The target is a GNAT family N-acetyltransferase from Actinomycetes, possibly one domain of it: MAGEWEITPATRADAGEILTLQRACWVQEAIANDDLRIPTLHETLADVQAGLGEWDTYVVRQAGRLIGSVRGRTVSPDGGVDGGVDAADAEWEIGRLMVAPDLQGGGLGRALLEHIQAVAPAGVRRMWLFTGAASERNHRLYARAGFRLRRDRPGPGPTAVVFAKTVR

The starting binder is a 120-residue nanobody: QVQLVESGGGLVQPGGSLRLSCAASGFGFEYFGMTWVRQAPGKGPEWIAVIYGDGPRFRTDSTKGRFTISRDNAKNTLYLQMTSLKPEDTALYYCAKADSSGLPLSPVYRGPGTQVTVSS

Structure prediction before any mutation:
Amino acid sequence: MAGEWEITPATRADAGEILTLQRACWVQEAIANDDLRIPTLHETLADVQAGLGEWDTYVVRQAGRLIGSVRGRTVSPDGGVDGGVDAADAEWEIGRLMVAPDLQGGGLGRALLEHIQAVAPAGVRRMWLFTGAASERNHRLYARAGFRLRRDRPGPGPTAVVFAKTVR
Amino acid sequence: QVQLVESGGGLVQPGGSLRLSCAASGFGFEYFGMTWVRQAPGKGPEWIAVIYGDGPRFRTDSTKGRFTISRDNAKNTLYLQMTSLKPEDTALYYCAKADSSGLPLSPVYRGPGTQVTVSS
Repeated sequence: MAGEWEITPATRADAGEILTLQRACWVQEAIANDDLRIPTLHETLADVQAGLGEWDTYVVRQAGRLIGSVRGRTVSPDGGVDGGVDAADAEWEIGRLMVAPDLQGGGLGRALLEHIQAVAPAGVRRMWLFTGAASERNHRLYARAGFRLRRDRPGPGPTAVVFAKTVR
Repeated sequence: QVQLVESGGGLVQPGGSLRLSCAASGFGFEYFGMTWVRQAPGKGPEWIAVIYGDGPRFRTDSTKGRFTISRDNAKNTLYLQMTSLKPEDTALYYCAKADSSGLPLSPVYRGPGTQVTVSS
């Protein structure tokens, strides 16, 4: 029953299809949040290529088609120390969890989320991500994976919220 | 080619003010968050603030209320107005094209920085 998707590291050759998937996935987000100015709709191929150098990006293909992607990176806590995390407590940021619109709801999103958590560096104690405030499917996915909404940390705009998870 | 060039740094006495500018080119400036980061000698980078279309977000409490981040999309320019400067504000200040978390999108999307030195 469970066909196992083969999740592999992205290469520069994947950049064009990643951009295409990003446009397809984020237009729905933009409509849901009534905001066509979100950066993911305005990124270029060069931006996606730069992101491949900054993030650990993974992709899934089915019959040659790139159908899913997710990325992660280690981030340092901000340099402010008031109530902040120690500089030794690196965090794992997860982003751009994307599944082709015709394949959503079939478990691929969960598989990608599990994978990107599993590849986090040893010693990471916290994982977090942003998602749209109106993105109910994503909220349920993240909640089932043990992420909790952080109302004390604003997202990058009025339509984004933060989910975080402590790892141990 | 994304280019970011900071200016407006310098030597200033404690309690003084400076306005930093960041001239941007090579991308659709108005569609992206922009951030200011500072790095003092012997310390890691400190992300000060990011500004999106819905207004500024501050990442650290130490500069909140003294610093104001703003942008002029018609001029592709980002600003940091600093007031009530303290010796601990001494650092290299640089701007960057921000990602969704307010961090620099990539190391290649930041400027070389402008030095701010607060000393009596």

The site runs from the target's Asp35–Ala50 stretch, across strands bearing Arg73, Glu93 and Phe130, to loops at Ser76–Asp82 and Gly155–Pro158. Initially, the binder's CDR1 lies against target His42, CDR2 meets the Pro156 loop, and CDR3 forms salt bridges from Lys97 to target Asp47 and from Asp99 to target Arg73. Numbering is sequential along each chain, with no antibody scheme. The structures are modeled, so every effect on binding is a prediction rather than a measurement.

The first mutant combines Asp54 to Leu, Arg59 to Gln and Ser100 to Trp, and is expected to reduce affinity. Asp54 originally rests against target Gly157 and Pro158, while the other two only graze the target. The mutant cannot be placed reliably, so contacts offer no explanation. The starting design remains the current lead.

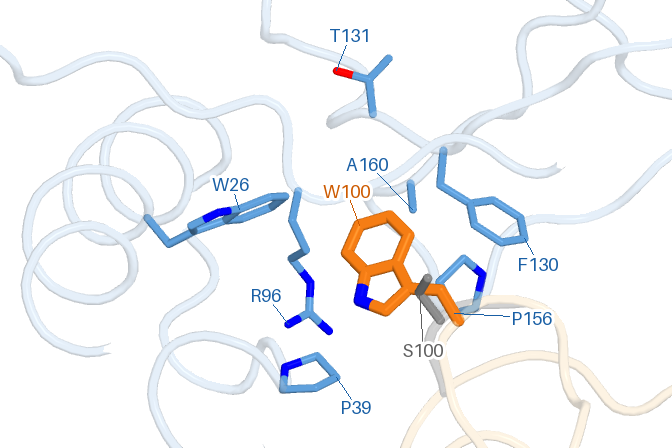
Ser100 to Trp is shown with the old side chain gray, the new one orange, and target residues including Trp26, Arg96 and Phe130 blue. Dashes in these pictures mark polar contacts in a single prediction; the description keeps to bonds found in a majority of the models.

Tyr52 to Leu, alone in CDR2, is expected to reduce affinity sharply. The tyrosine lies against target Pro156, and with leucine no dependable binding arrangement emerges. Aromatic faces pair well with proline rings, which a branched side chain may be unable to imitate.

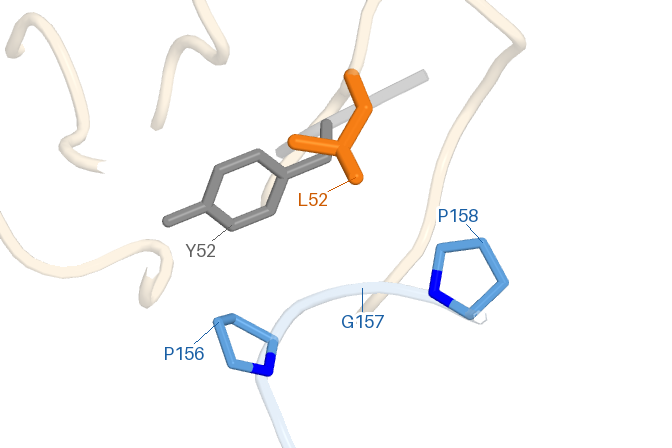
Tyr52 to Leu appears beside target Pro156, Gly157 and Pro158.

Next door, Gly53 to Tyr is expected to enhance affinity. Glycine has no lasting contact, whereas tyrosine hydrogen-bonds to target Asp35 and leans on Asp35, Arg37 and Pro158 as the binder shifts position. The ring plausibly fills space between two target loops, with its hydroxyl suiting the acidic edge. This mutant becomes the current lead.

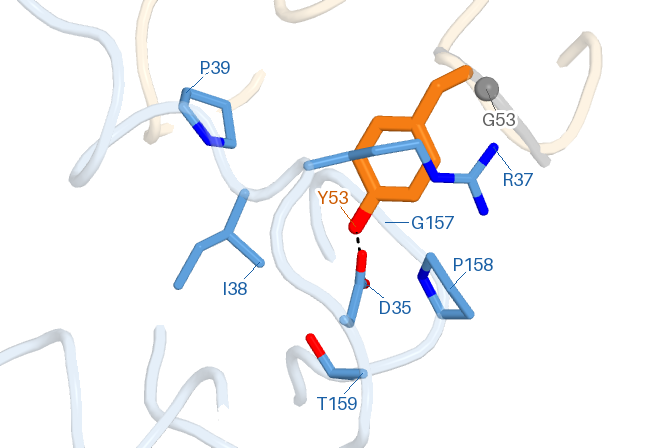
Gly53 to Tyr is shown among target Asp35, Arg37 and Pro158.

Lower affinity is expected from Tyr52 to Trp, Tyr53 to Gly and Ser100 to Asp together. In a shifted pose, Trp52 stays against target Pro156 and hydrogen-bonds to its backbone. Asp100 replaces serine's hydrogen bond to target Arg96 with a salt bridge and reaches Phe130. Losing Tyr53's contacts may outweigh these gains, though the swaps are not separated.

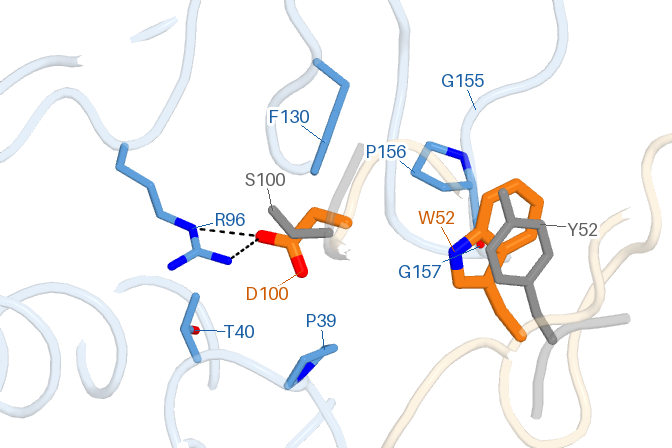
Ser100 to Asp and Tyr52 to Trp appear with target Arg96, Phe130 and Pro156.

The mutant carrying Phe58 to His, Ser100 to Tyr and Leu103 to Tyr is expected to enhance affinity. In CDR3, Tyr100 exchanges serine's hydrogen bond for broad contact with target Trp26, Ile38, Pro39, Thr40, Phe130 and Pro156, a largely nonpolar pocket suited to a ring. Tyr103 keeps leucine's contact with target Trp128 and adds Arg73, Val75, Gly79 and Val81. Binder Tyr53 also gains target Ile38 and Pro39, while position 58 stays out of steady contact. The new tyrosines are the likely contributors, but neither is tested alone. All three swaps carry forward.

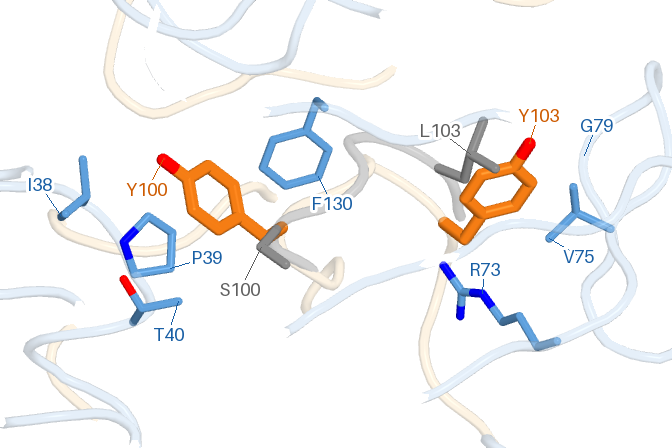
Ser100 to Tyr and Leu103 to Tyr are shown with target Ile38, Pro39, Arg73, Val75 and Phe130.

Combining Tyr103 to Arg, Pro104 to His and Tyr109 to Leu is expected to reduce affinity. Arg103 gives up the ring's contacts for a salt bridge to target Asp78, and position 104 remains peripheral. Leu109 loses both the hydrogen bond to target Asp47 and the contact with Ala50. A new charge pair seems poor compensation for two well-seated tyrosines.

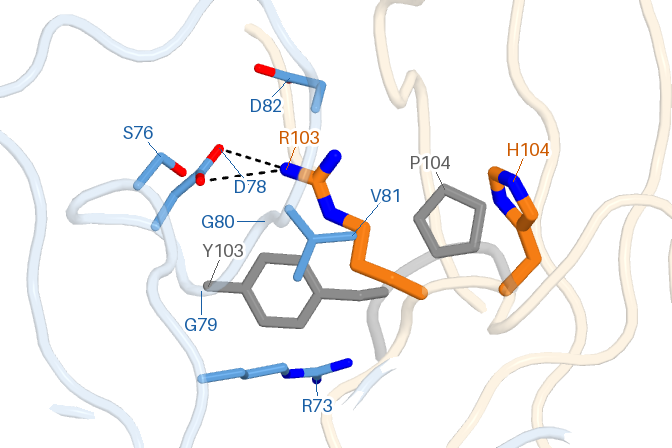
Tyr103 to Arg and Pro104 to His appear near target Arg73, Asp78 and Val81.

For Ser101 to Tyr, the expectation is reduced affinity. The ring reaches target Phe130 but sacrifices serine's hydrogen bond to Glu93, and binder Tyr100 loses touch with target Phe130 and Pro156. The adjacent tyrosines appear to compete for one surface.

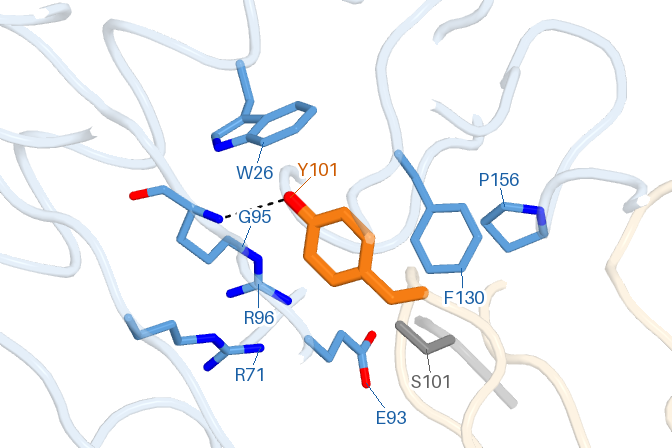
Ser101 to Tyr is shown with target Glu93, Phe130 and Pro156.

A large drop in affinity is expected from Tyr52 to Asn, Tyr53 to Leu and Tyr109 to Asn. Asn52 keeps target Pro156 and hydrogen-bonds to its backbone, but Leu53 retains only target Arg37, and Asn109 merely brushes target Asp47 and Ala50. Binder Tyr100 also loses target Trp26 and Thr40. Scattered gains elsewhere apparently cannot replace the missing rings.

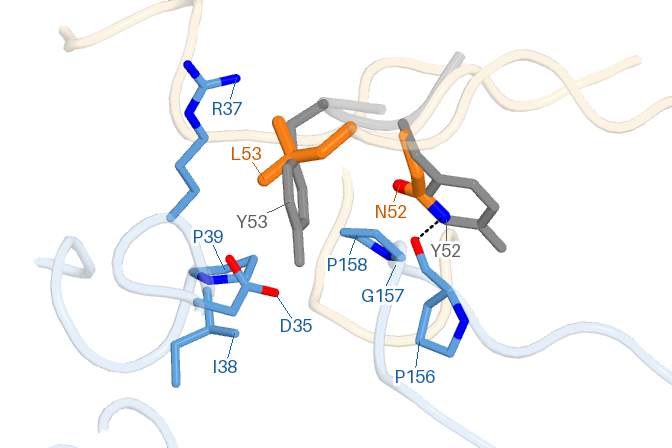
Tyr53 to Leu and Tyr52 to Asn appear with target Asp35, Arg37 and Pro156.

In CDR1, Tyr31 to Thr with Phe32 to Met is expected to reduce affinity greatly. Thr31 holds target His42 but loses Arg37. Where Phe32 covers target Pro39, His42 and Glu43, methionine scarcely reaches Glu43, and binder Tyr109 also parts from target Ala50. This helical surface may need broad, rigid side chains.

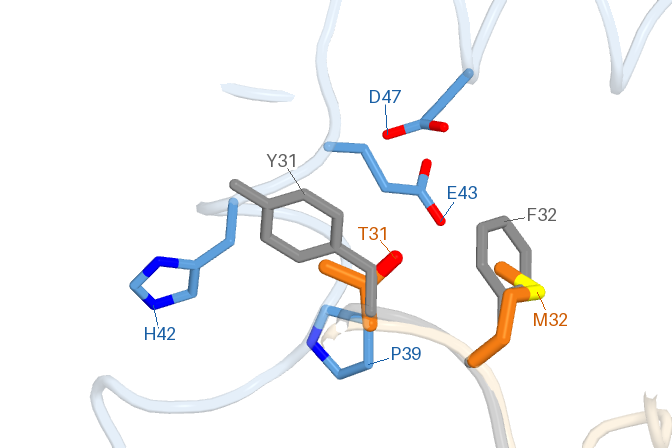
Tyr31 to Thr and Phe32 to Met are shown by target Pro39, His42 and Glu43, with the old binder overlaid on the new pose.

Pairing Tyr31 to Phe with Leu105 to Ala is expected to enhance affinity. Phe31 keeps the contacts with target Arg37 and His42, suggesting that the hydroxyl is dispensable. Ala105 just skims target Glu54, where leucine has no steady partner. These small differences do not explain the gain. Both swaps enter the current lead.

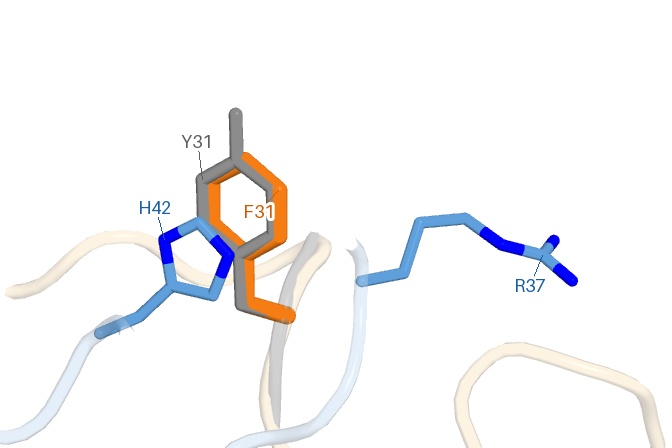
Tyr31 to Phe appears beside target Arg37 and His42.

Much weaker affinity is expected with Phe31 to Met and Phe32 to Ile. Met31 preserves contact with target Arg37 and His42, but Ile32 disengages, and binder Tyr53 loses target Ile38, Pro39 and Gly157. Position 32 is the likelier cause, perhaps because its ring helps seat the neighboring loop, although it is not swapped alone.

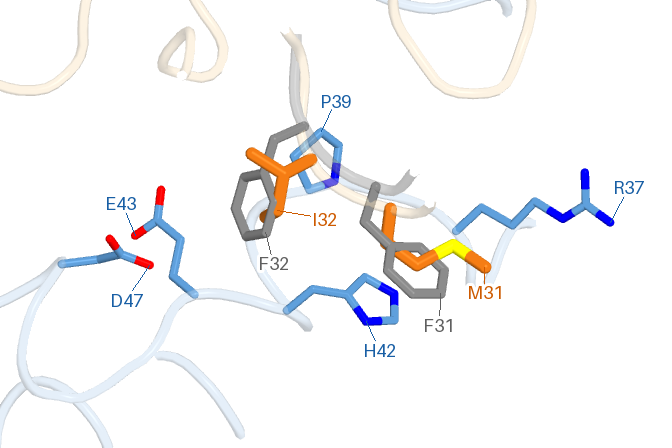
Phe31 to Met and Phe32 to Ile are shown with target Arg37, Pro39, His42 and Glu43.

Together, Phe32 to Leu, Tyr52 to Ile and Tyr103 to Arg are expected to reduce affinity severely. They remove rings from the target's His42 helix, its Pro156 loop and its Arg73–Gly79 stretch, where binder Tyr103 in the current lead also hydrogen-bonds to the backbone of target Ser76. No trustworthy complex results, so the loss cannot be apportioned.

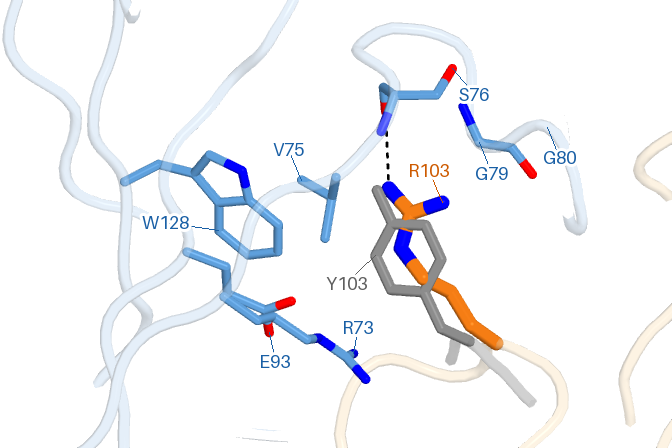
Tyr103 to Arg appears among target Arg73, Val75 and Ser76.

On its own, Tyr53 to Asn is expected to reduce affinity steeply. Asparagine loses the hydrogen bond to target Asp35 and only grazes Arg37, while binder Tyr100 and Tyr109 lose target Ile38 and Ala50, respectively. New hydrogen bonds from binder Glu30 and Arg57 do not make up the difference. Polarity without the ring's reach and area seems insufficient here.

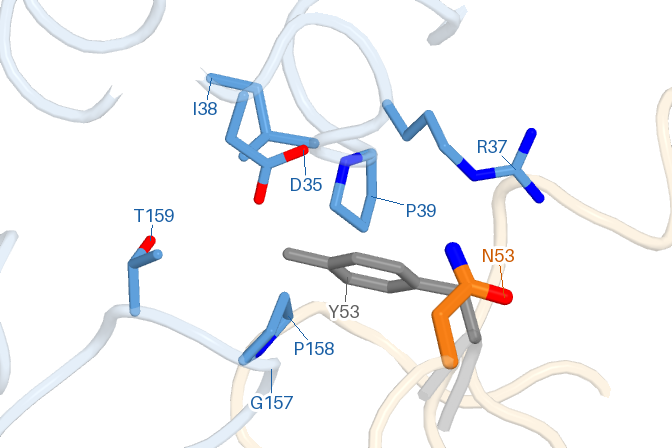
Tyr53 to Asn is shown with target Asp35, Arg37, Pro39 and Pro158.

With Tyr53 to Gly and Tyr100 to Pro, affinity is expected to fall far below that of the current lead. Gly53 offers no steady contact, Pro100 only skirts target Arg96, Phe130 and Pro156, and binder Asp54 loses target Gly157. The swaps probably leave both spaces underfilled, and proline may also constrain CDR3.

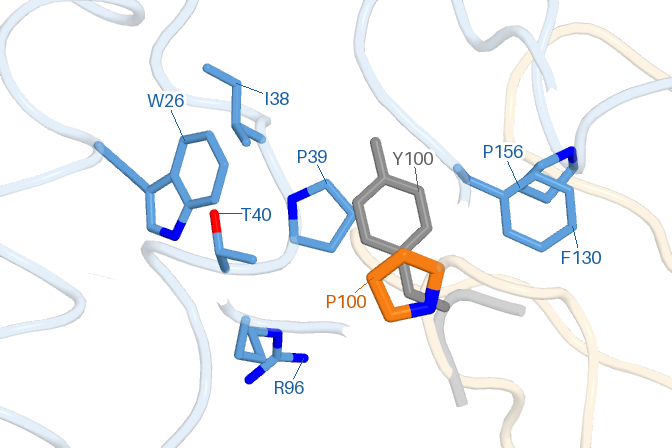
Tyr100 to Pro appears with target Trp26, Ile38, Phe130 and Pro156.

Phe31 to Trp plus Tyr109 to Ser is expected to reduce affinity by a wide margin. The larger ring meets the same target residues, Arg37 and His42, while Ser109 loses target Asp47 and Ala50. Binder Phe32 also loses target His42, and binder Tyr100 loses target Trp26 and Ile38. Either crowding at 31 or lost support at 109 could unsettle the interface.

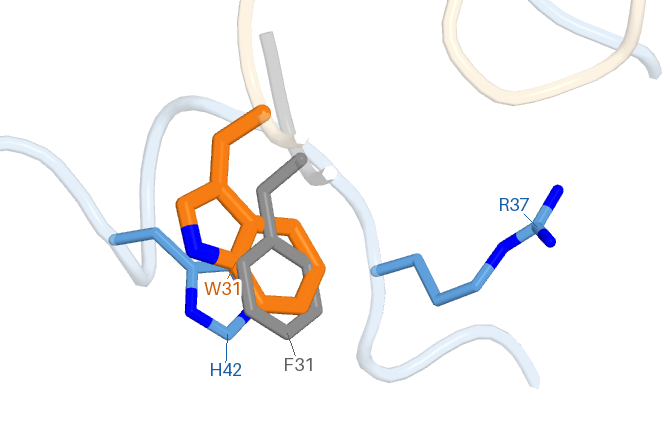
Phe31 to Trp is shown beside target Arg37 and His42.

Tyr53 to Lys, Tyr103 to Arg and Tyr109 to Phe bring a large expected reduction in affinity. Lys53 forms a salt bridge to target Asp35 but forfeits the ring's broad contact. Arg103 keeps tyrosine's contacts while placing positive charge near target Arg73, and Phe109 stays seated without the hydrogen bond to target Asp47. Each swap has a plausible cost, and gains elsewhere, including a salt bridge from binder Glu30 to target Arg37, do not offset the loss.

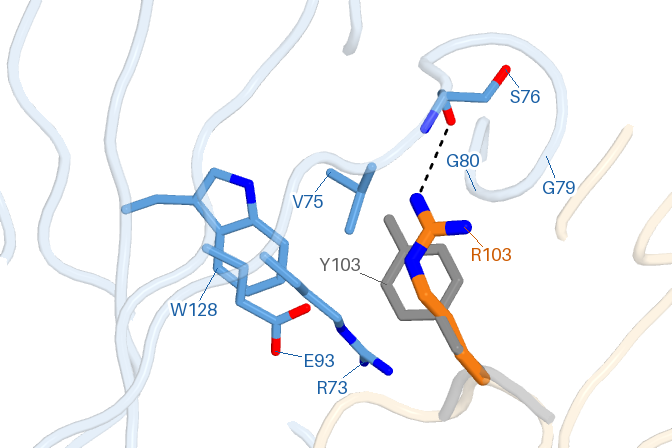
Tyr103 to Arg appears with target Arg73, Val75, Ser76 and Gly79.

The best design overall carries Tyr31 to Phe, Gly53 to Tyr, Phe58 to His, Ser100 to Tyr, Leu103 to Tyr and Leu105 to Ala. It has a confidently modeled interface and is expected to bind far more tightly than the start: QVQLVESGGGLVQPGGSLRLSCAASGFGFEFFGMTWVRQAPGKGPEWIAVIYYDGPRHRTDSTKGRFTISRDNAKNTLYLQMTSLKPEDTALYYCAKADYSGYPASPVYRGPGTQVTVSS

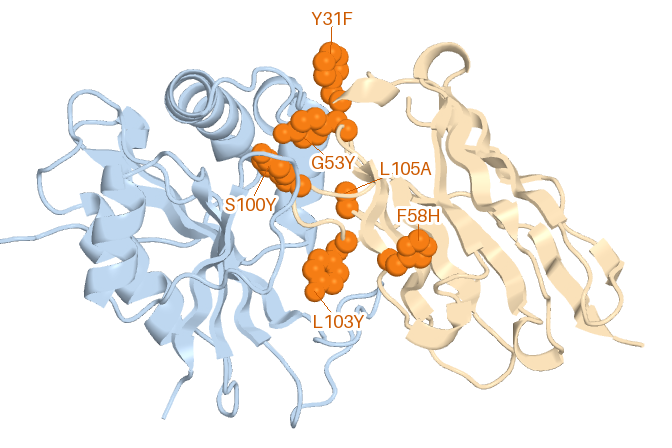
The whole complex shows the target in pale blue and the binder in pale orange, with side chains that differ from the start as orange spheres.

Against this target, the predictions favor aromatic rings spread across all three binder loops. Single swaps give the clearest support to Tyr52, against target Pro156, and Tyr53, spanning the target's Asp35 and Pro158 loops. Combined swaps support Tyr100 in the target's Trp26–Phe130 pocket, Tyr103 along target Arg73 and Val75, Phe31 and Phe32 around target His42, and Tyr109 hydrogen-bonded to target Asp47. Binder position 101 does better with a small polar serine facing target Glu93 than with another ring. The salt bridges from binder Lys97 and Asp99 persist, though no swap tests them.

The predictions argue against replacing the interface rings with small or aliphatic side chains, crowding binder Tyr100, or bringing positive charge close to target Arg73. Every mutant that trades a seated ring for a salt bridge is expected to bind more weakly, so the favored designs add polar contacts while keeping the rings in place.